The starting design was a 113-residue nanobody directed against a gamma-glutamyl-gamma-aminobutyrate hydrolase family protein from a Planctomycetota bacterium. It sat across a patch of helices and adjoining loops, using all three CDRs.

Target sequence: MKPRIGITSNLTVLDGRLRAHLAAAYLDAVAAAGGTPIILAPPPDPADAPAALDAVAALIPSGGADVDPQLWGEAPHPKTSILDPRRQRWDLRLIAEADARRMPVLGICLGCQEMAVARGGRLIQHVPDEPGARPHHGGDAHPRITHPVAIERGSLLARIVGAENLDVNSSHHQAAREPGRSMCVVARSPDGIIEAIEDPSPGRFFLGVQWHPEDIADQLRHRALFEALVRAAAGTRT

Starting nanobody: QVQLQESGGGLVQPGGSLRLSCAASGTLARIDFMGWYRQAPGKERELVASILSNGITRYAESVEGRFTISRDNVKNTLYLQMNSLKPEDTAMYYCKDILENSWGQGTQVTVSS

This is the structural model for those sequences.
Amino acid sequence: MKPRIGITSNLTVLDGRLRAHLAAAYLDAVAAAGGTPIILAPPPDPADAPAALDAVAALIPSGGADVDPQLWGEAPHPKTSILDPRRQRWDLRLIAEADARRMPVLGICLGCQEMAVARGGRLIQHVPDEPGARPHHGGDAHPRITHPVAIERGSLLARIVGAENLDVNSSHHQAAREPGRSMCVVARSPDGIIEAIEDPSPGRFFLGVQWHPEDIADQLRHRALFEALVRAAAGTRT
Amino acid sequence: QVQLQESGGGLVQPGGSLRLSCAASGTLARIDFMGWYRQAPGKERELVASILSNGITRYAESVEGRFTISRDNVKNTLYLQMNSLKPEDTAMYYCKDILENSWGQGTQVTVSS
């Protein structure tokens, strides 16, 4: 049986209705890596998080809008667009429960940021305001752009992708400022913005990336992220 | 949908202690992403302490080491233990469900000799 991989979904108003939805690229990347994708859409009551995780062997917190900065005691920046509280509570409860179980986690974009917050970290609310910042998105429509990242030698990330430099696709205006308790920064862009964080504990798969590997999973090194997650999940099968 | 009710404020001498409580009620009452805030006369409301679903806490620098945030998930009650109180701790204290942006009514703490 292929490992079941839980993927969090968006919850936004589309055509006047609140909808749970997820870009198919996440589903495709997981399936191509040999996993069974399971969408974990936010229910009204986040108390369901343990039951949802009982159904899966790994978790992908997916992309979306912004975490509420009051979780680390800051007022919202004018450019911050706060997630629906139902999605936000769900994501953070799932990450906390998965972490307590030592379940493999691959956080993507928002998911990386949520992993930092879940470990007590903080976010940069608007990267363009940072001194020396370079573009991390292509405009108001947030089209993807490409930039390099430098990857820390000896990190789990470096072992997975097989490189210490990697071109990544980028579409974000926030990023981790502090990676959180027991987390290491393992990738940065040339302007110093955090692009990946991980728990360095031996045997732990708890890795967040700020870019969108699901959209470029046809590339060997980005596909490797999903393959590694699926392999880790096979060791924790439900 | 969540209602928050603070209690435990009062008048105390410098160096004294108080314990504030915040009872959460309502259809989906929960205390998983909570904060204590305070507002002194003429000042803006400021975060005093917060707690996440996994128990990670944060404290304002001015209260670290003196105040302790905690919760009882069975009673749906958030607490703030305030020790070694100073006159500058005088304020109206509020609990907040951070993610719902929901506030309690507040409880007054007054520290004076």
């Amino acid at each position: 049986m292929k490992p079941r991989i839980g993927i969090t979904s968006n919850l936004t108003v589309l055509d006047g209705r609140l909808r749970a939805h997820l870009a198919a690229a996440y589903l495709d990347a997981v399936a191509a890596a040999g996993g069974t994708p399971i969408i974990l859409a936010p229910p009204p009551d986040p108390a369901d998080a343990p039951a949802a995780l009982d159904a899966v062997a790994a978790l992908i917190p997916s992309g979306g809008a912004d975490v509420d900065p009051q979780l680390w005691g800051e007022a919202p920046h004018p450019k911050t667009s706060i997630l629906d509280p139902r999605r936000q509570r769900w994501d953070l409860r799932l990450i906390a429960e998965a972490d307590a179980r030592r379940m493999p986690v691959l956080g993507i974009c928002l998911g990386c940021q949520e992993m930092a917050v879940a470990r007590g970290g903080r976010l940069i609310q608007h990267v363009p305001d940072e001194p020396g910042a370079r573009p991390h998105h292509g405009g108001d429509a947030h089209p993807r752009i490409t930039h390099p990242v430098a990857i820390e030698r000896g990190s789990l990330l470096a072992r997975i992708v097989g490189a210490e430099n990697l071109d990544v696709n980028s579409s974000h205006h926030q990023a981790a400022r502090e990676p959180g308790r027991s987390m290491c920064v393992v990738a940065r862009s040339p302007d110093g913005i955090i692009e990946a964080i991980e728990d360095p504990s031996p045997g732990r798969f708890f890795l967040g990336v700020q870019w969108h590997p699901e959209d470029i999973a046809d590339q060997l090194r980005h596909r490797a992220l999903f393959e590694a997650l699926v392999r880790a999940a096979a060791g924790t099968r439900t | 949908q969540v209602q928050l009710q603070e209690s435990g404020g009062g008048l105390v001498q410098p160096g004294g202690s108080l314990r504030l409580s915040c009872a959460a009620s309502g259809t989906l009452a929960r205390i998983d992403f909570m904060g204590w805030y305070r507002q002194a006369p003429g000042k803006e409301r400021e975060l005093v302490a917060s707690i996440l679903s996994n128990g990670i806490t944060r404290y304002a620098e001015s209260v670290e080491g003196r105040f302790t945030i905690s919760r009882d998930n069975v009673k749906n009650t958030l607490y703030l233990q305030m020790n070694s109180l100073k006159p500058e701790d005088t304020a109206m204290y509020y609990c907040k469900d951070i993610l719902e942006n929901s506030w309690g009514q507040g409880t007054q703490v007054t520290v004076s000799s």

All structures and binding outcomes were computed, and none was tested experimentally. Residues are numbered sequentially along each chain, not by an antibody scheme.

The binder's Asp32, Asp97 and Glu100 formed salt bridges with target Arg89, and Asp32 also paired with target Arg93. Binder Phe33, Ile98 and Leu99 gathered around target Leu71, while Tyr37 and Lys96 hydrogen-bonded to target Gln70. In CDR2, Ile56 and Arg58 met the target loop around Gly120. Each step altered the best binder so far, called the parent.

In step 1, arginine 30 to tyrosine, isoleucine 56 to asparagine and leucine 99 to phenylalanine gave a predicted affinity that was severely compromised. Tyr30 left target Arg89 for Asp45 and Ala47, Asn56 traded packing on target Arg119 and Gly120 for hydrogen bonds nearby, and Phe99 additionally reached target Asp68 and Pro85. However, binder Asp32 and Phe33 lost their packing on target Arg89 and Leu71, respectively, so the new contacts may have come at the expense of the central fit.

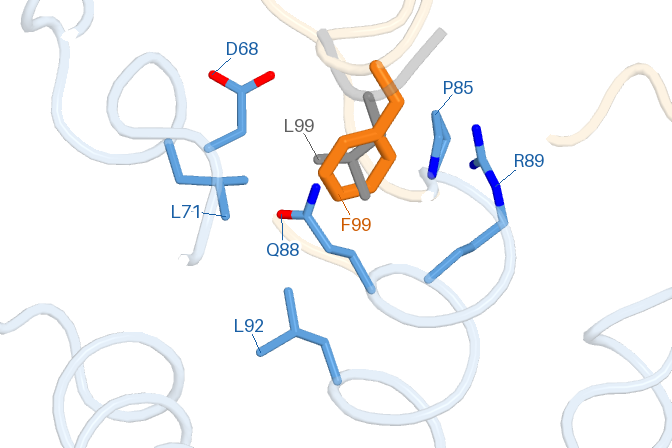
Leucine 99 to phenylalanine, with the old side chain gray, the new one orange and target residues, including Leu71, Pro85 and Arg89, blue. Here and below, any dashes link polar atoms that lie close in one sampled model; the text goes by what most predictions agree on, which may be fewer bonds.

In step 2, the variant with phenylalanine 33 to leucine, leucine 99 to isoleucine and asparagine 101 to aspartate greatly underperformed the parent in predicted binding. It could not be placed reliably on the target. Phe33 had touched target Leu71, Arg89, Leu92 and Arg93, a space that leucine may fill less well.

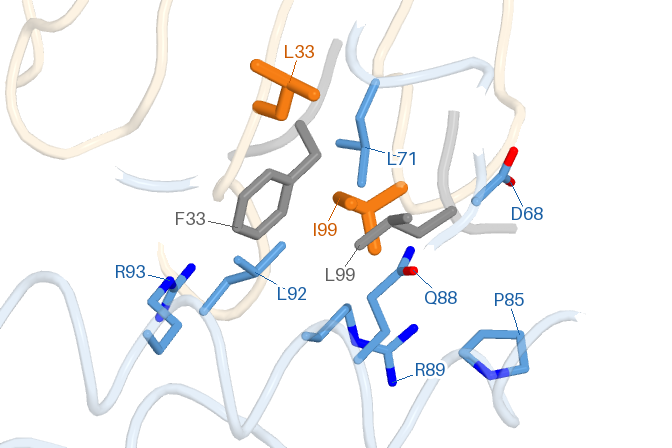
Leucine 99 to isoleucine and phenylalanine 33 to leucine, beside target Leu71, Arg89 and Leu92.

Step 3 combined phenylalanine 33 to leucine, serine 53 to arginine and leucine 99 to phenylalanine: a far worse predicted binder. Again no dependable binding mode emerged. Besides removing the ring at position 33, the step put a positive charge near target Arg93, where it may have been repelled.

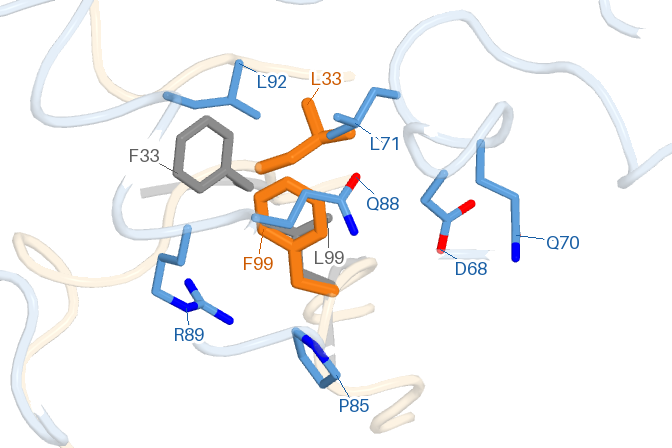
Leucine 99 to phenylalanine and phenylalanine 33 to leucine, overlaid on the parent's pose near target Leu71, Gln88 and Arg89.

In step 4, the computed binding call for arginine 58 to aspartate, aspartate 97 to proline and glutamate 100 to aspartate was a large loss. The variant's position was uncertain. In the parent, Arg58 had rested on target Trp72 and hydrogen-bonded to the target backbone at Gly120 and Gly121, which a short acid probably could not reproduce. Both CDR3 salt-bridge partners of target Arg89 were altered too.

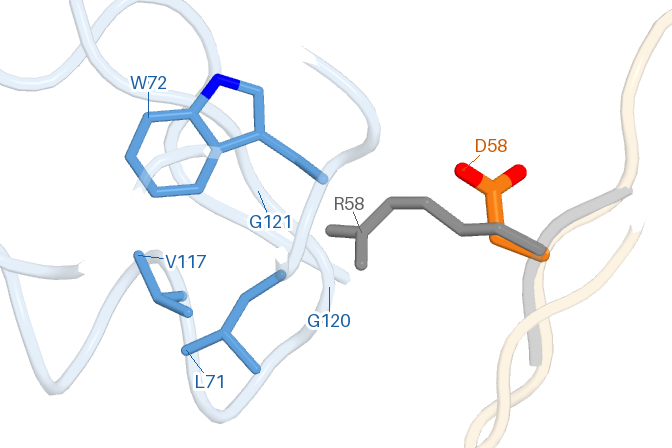
Arginine 58 to aspartate, overlaid on the parent's pose near target Trp72, Gly120 and Gly121.

Introduced in step 5, serine 53 to asparagine, asparagine 54 to arginine and arginine 58 to lysine sharply reduced the expected affinity. No convincing complex was obtained. Asn54 and Arg58 had both bonded to the target backbone, and lysine, though still positive, lacks the flat guanidinium group that may suit this site.

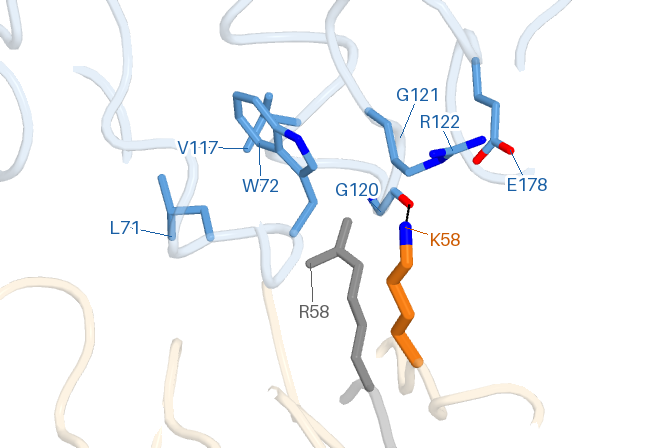
Arginine 58 to lysine, beside target Trp72, Gly120 and Arg122.

In step 6, modelled binding with arginine 30 to glycine, arginine 58 to isoleucine and lysine 96 to arginine fell far below the parent's. The binding geometry was unresolved. Isoleucine cannot supply Arg58's side-chain hydrogen bonds, and replacing Lys96 may have disturbed its bond to target Gln70.

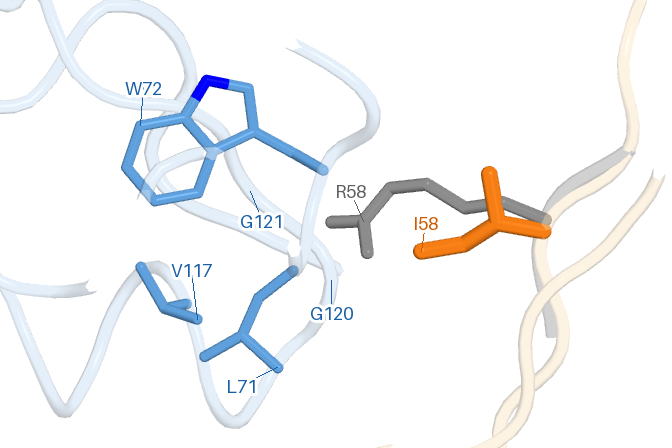
Arginine 58 to isoleucine, overlaid on the parent's pose near target Trp72 and Gly120.

Step 7 brought leucine 28 to tyrosine, arginine 30 to glutamine and leucine 99 to isoleucine: a better predicted binder, which became the parent. Arg30 had placed a positive charge beside target Arg89. Neutral Gln30 kept that packing, touched target Pro46 and hydrogen-bonded to target Arg93. Tyr28 extended its position's contact from target Asp45 to Pro44, and Ile99 exchanged target Leu71 for Pro85. Relief of repulsion plausibly helped, although no substitution was tested alone.

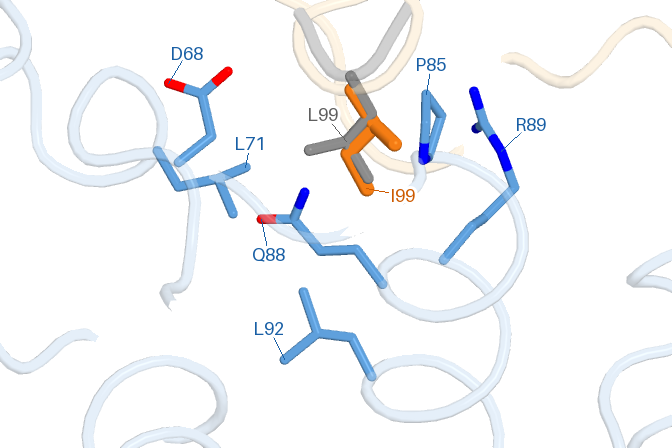
Leucine 99 to isoleucine, beside target Pro85, Gln88 and Arg89.

In step 8, the computed call for serine 50 to isoleucine, serine 53 to leucine and threonine 57 to glutamate was a gain. Both serines had only grazed the target. Ile50 now lay against target Trp72 and Leu53 against target Arg93 and Ala96, suggesting that larger nonpolar side chains filled unused space. Glu57 made no lasting contact, while binder Asn54 moved its hydrogen bond from the backbone of target Ala118 to that of Ala96. All three substitutions were carried forward.

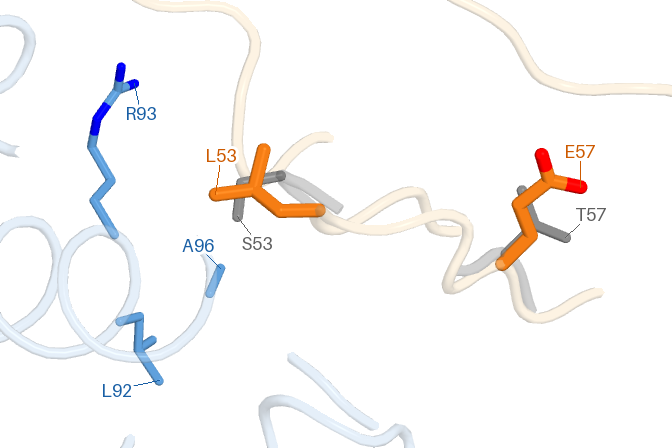
Serine 53 to leucine and threonine 57 to glutamate, with target Leu92, Arg93 and Ala96.

Introduced into this new parent in step 9, tyrosine 28 to phenylalanine, isoleucine 56 to valine and lysine 96 to proline gave a much weaker predicted affinity. Phe28 no longer held against target Pro44 and Asp45, and Val56 kept target Arg181 but lost Arg119 and Gly120. Pro96 gave up the hydrogen bond to target Gln70. Binder Gln30 and Phe33 also lost contacts, suggesting a wider shift.

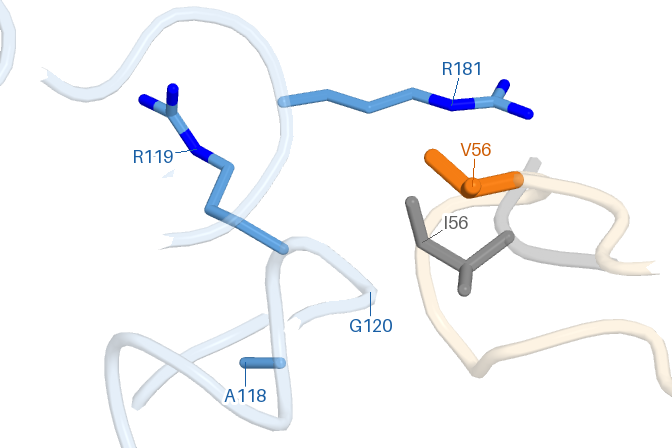
Isoleucine 56 to valine, beside target Arg119, Gly120 and Arg181.

In step 10, the variant with aspartate 32 to glycine, leucine 52 to phenylalanine and lysine 96 to arginine trailed the parent by a wide margin in modelled binding. It found no well-defined position. Removing Asp32's salt bridges to target Arg89 and Arg93 was one likely contributor.

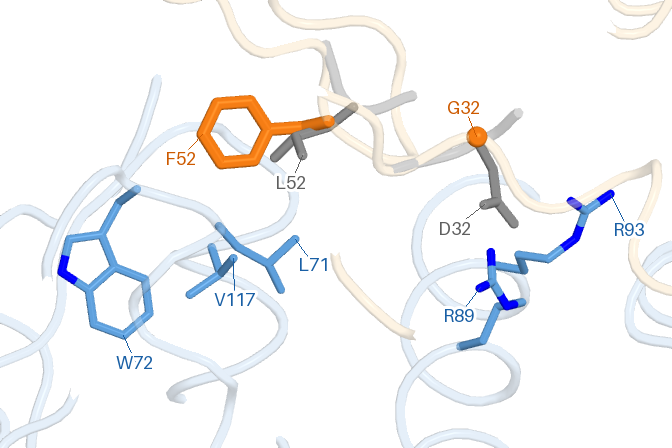
Leucine 52 to phenylalanine and aspartate 32 to glycine, overlaid on the parent's pose near target Leu71, Arg89 and Arg93.

Step 11 combined aspartate 32 to threonine, leucine 53 to methionine and glutamate 100 to glycine: a worse predicted binder. Thr32 and Gly100 merely brushed the target arginines where the acids had formed salt bridges. Met53 kept leucine's contacts and added target Glu97, apparently too little to compensate.

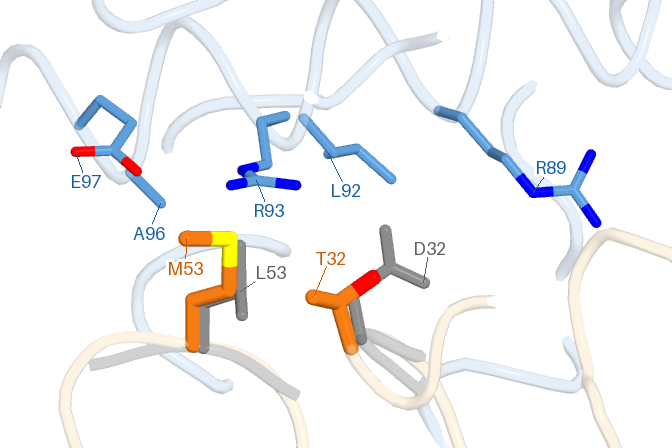
Leucine 53 to methionine and aspartate 32 to threonine, beside target Arg89, Arg93 and Ala96.

In step 12, the computed call for tyrosine 28 to histidine, phenylalanine 33 to leucine and isoleucine 56 to valine was a heavy loss. His28 preserved tyrosine's contacts, but Leu33 no longer reached target Arg93, and Val56 retained only target Arg119. Binder Glu100 also lost its salt bridge. Smaller side chains at positions 33 and 56 may have loosened the fit.

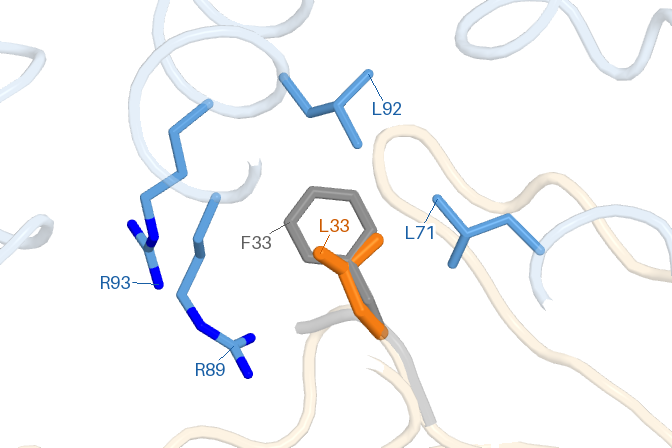
Phenylalanine 33 to leucine, beside target Leu71, Arg89, Leu92 and Arg93.

In step 13, leucine 53 to methionine, isoleucine 56 to glutamate and arginine 58 to isoleucine left the expected affinity greatly diminished. There was no trustworthy arrangement to inspect, but Ile56 and Arg58 had both engaged target Gly120, so CDR2 may have lost its hold on that loop.

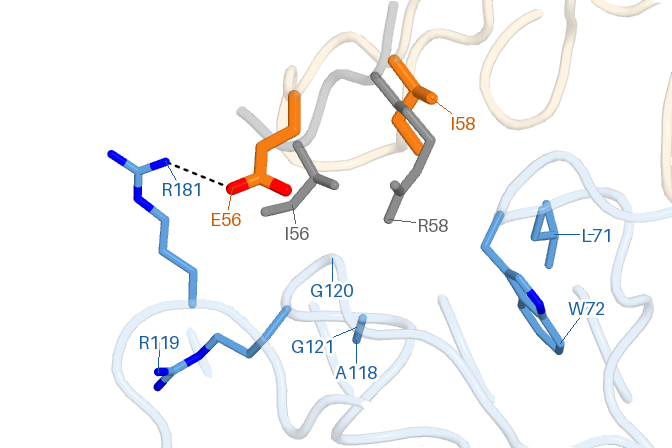
Isoleucine 56 to glutamate and arginine 58 to isoleucine, beside target Trp72, Gly120 and Arg181.

In step 14, predicted binding with aspartate 32 to leucine, leucine 53 to isoleucine and isoleucine 98 to phenylalanine fell far short of the parent's. The complex could not be modelled with confidence. Leu32 lacked the charge to pair with the target arginines, and Phe98 may have crowded target Gln70 and Leu71, where isoleucine had fitted.

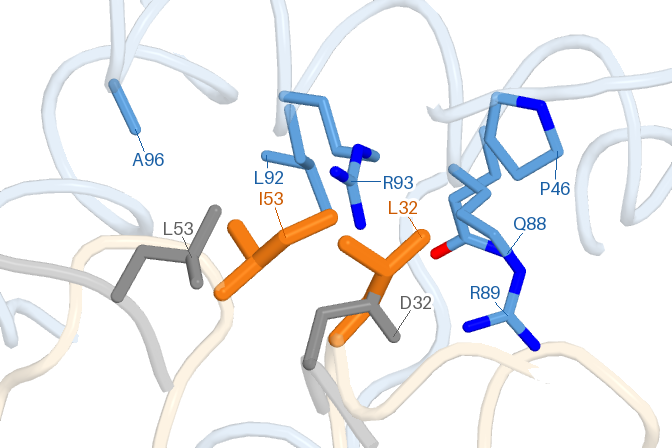
Leucine 53 to isoleucine and aspartate 32 to leucine, overlaid on the parent's pose near target Arg89, Arg93 and Ala96.

The best design came from step 8 and carried Tyr28, Gln30, Ile50, Leu53, Glu57 and Ile99. Its interface was confidently modelled, and its predicted binding was far better than the starting design's.

Final nanobody: QVQLQESGGGLVQPGGSLRLSCAASGTYAQIDFMGWYRQAPGKERELVAIILLNGIERYAESVEGRFTISRDNVKNTLYLQMNSLKPEDTAMYYCKDIIENSWGQGTQVTVSS

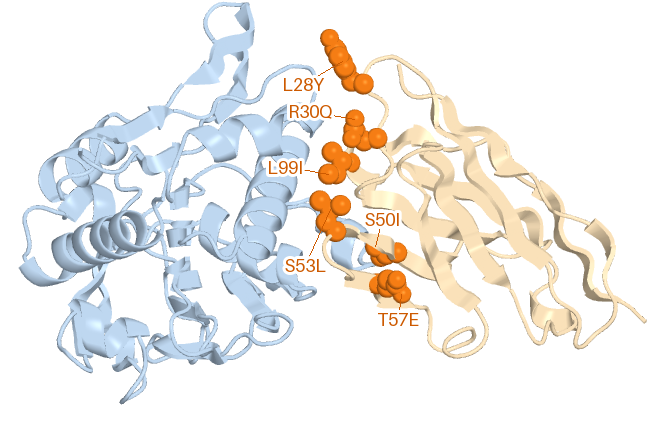
The final complex, with the target pale blue, the binder pale orange and side chains that differ from the start as orange spheres.

Because substitutions always came in groups, the preferences at single positions remained inferences. The predictions favored acids at binder positions 32, 97 and 100 facing the patch formed by target Arg89 and Arg93, with a neutral polar residue at binder position 30. They favored keeping the binder's aromatic Phe33, its Ile56 and Arg58 along the target's Gly120 loop, and its Lys96 and Ile98 beside target Gln70. Gains accompanied tyrosine at 28, isoleucine at 99 and larger aliphatic side chains at 50 and 53. The predictions disfavored removing the salt bridges, adding positive charge near the target arginines, shrinking Phe33 or Ile56, and replacing Arg58 or Lys96, even with another basic residue.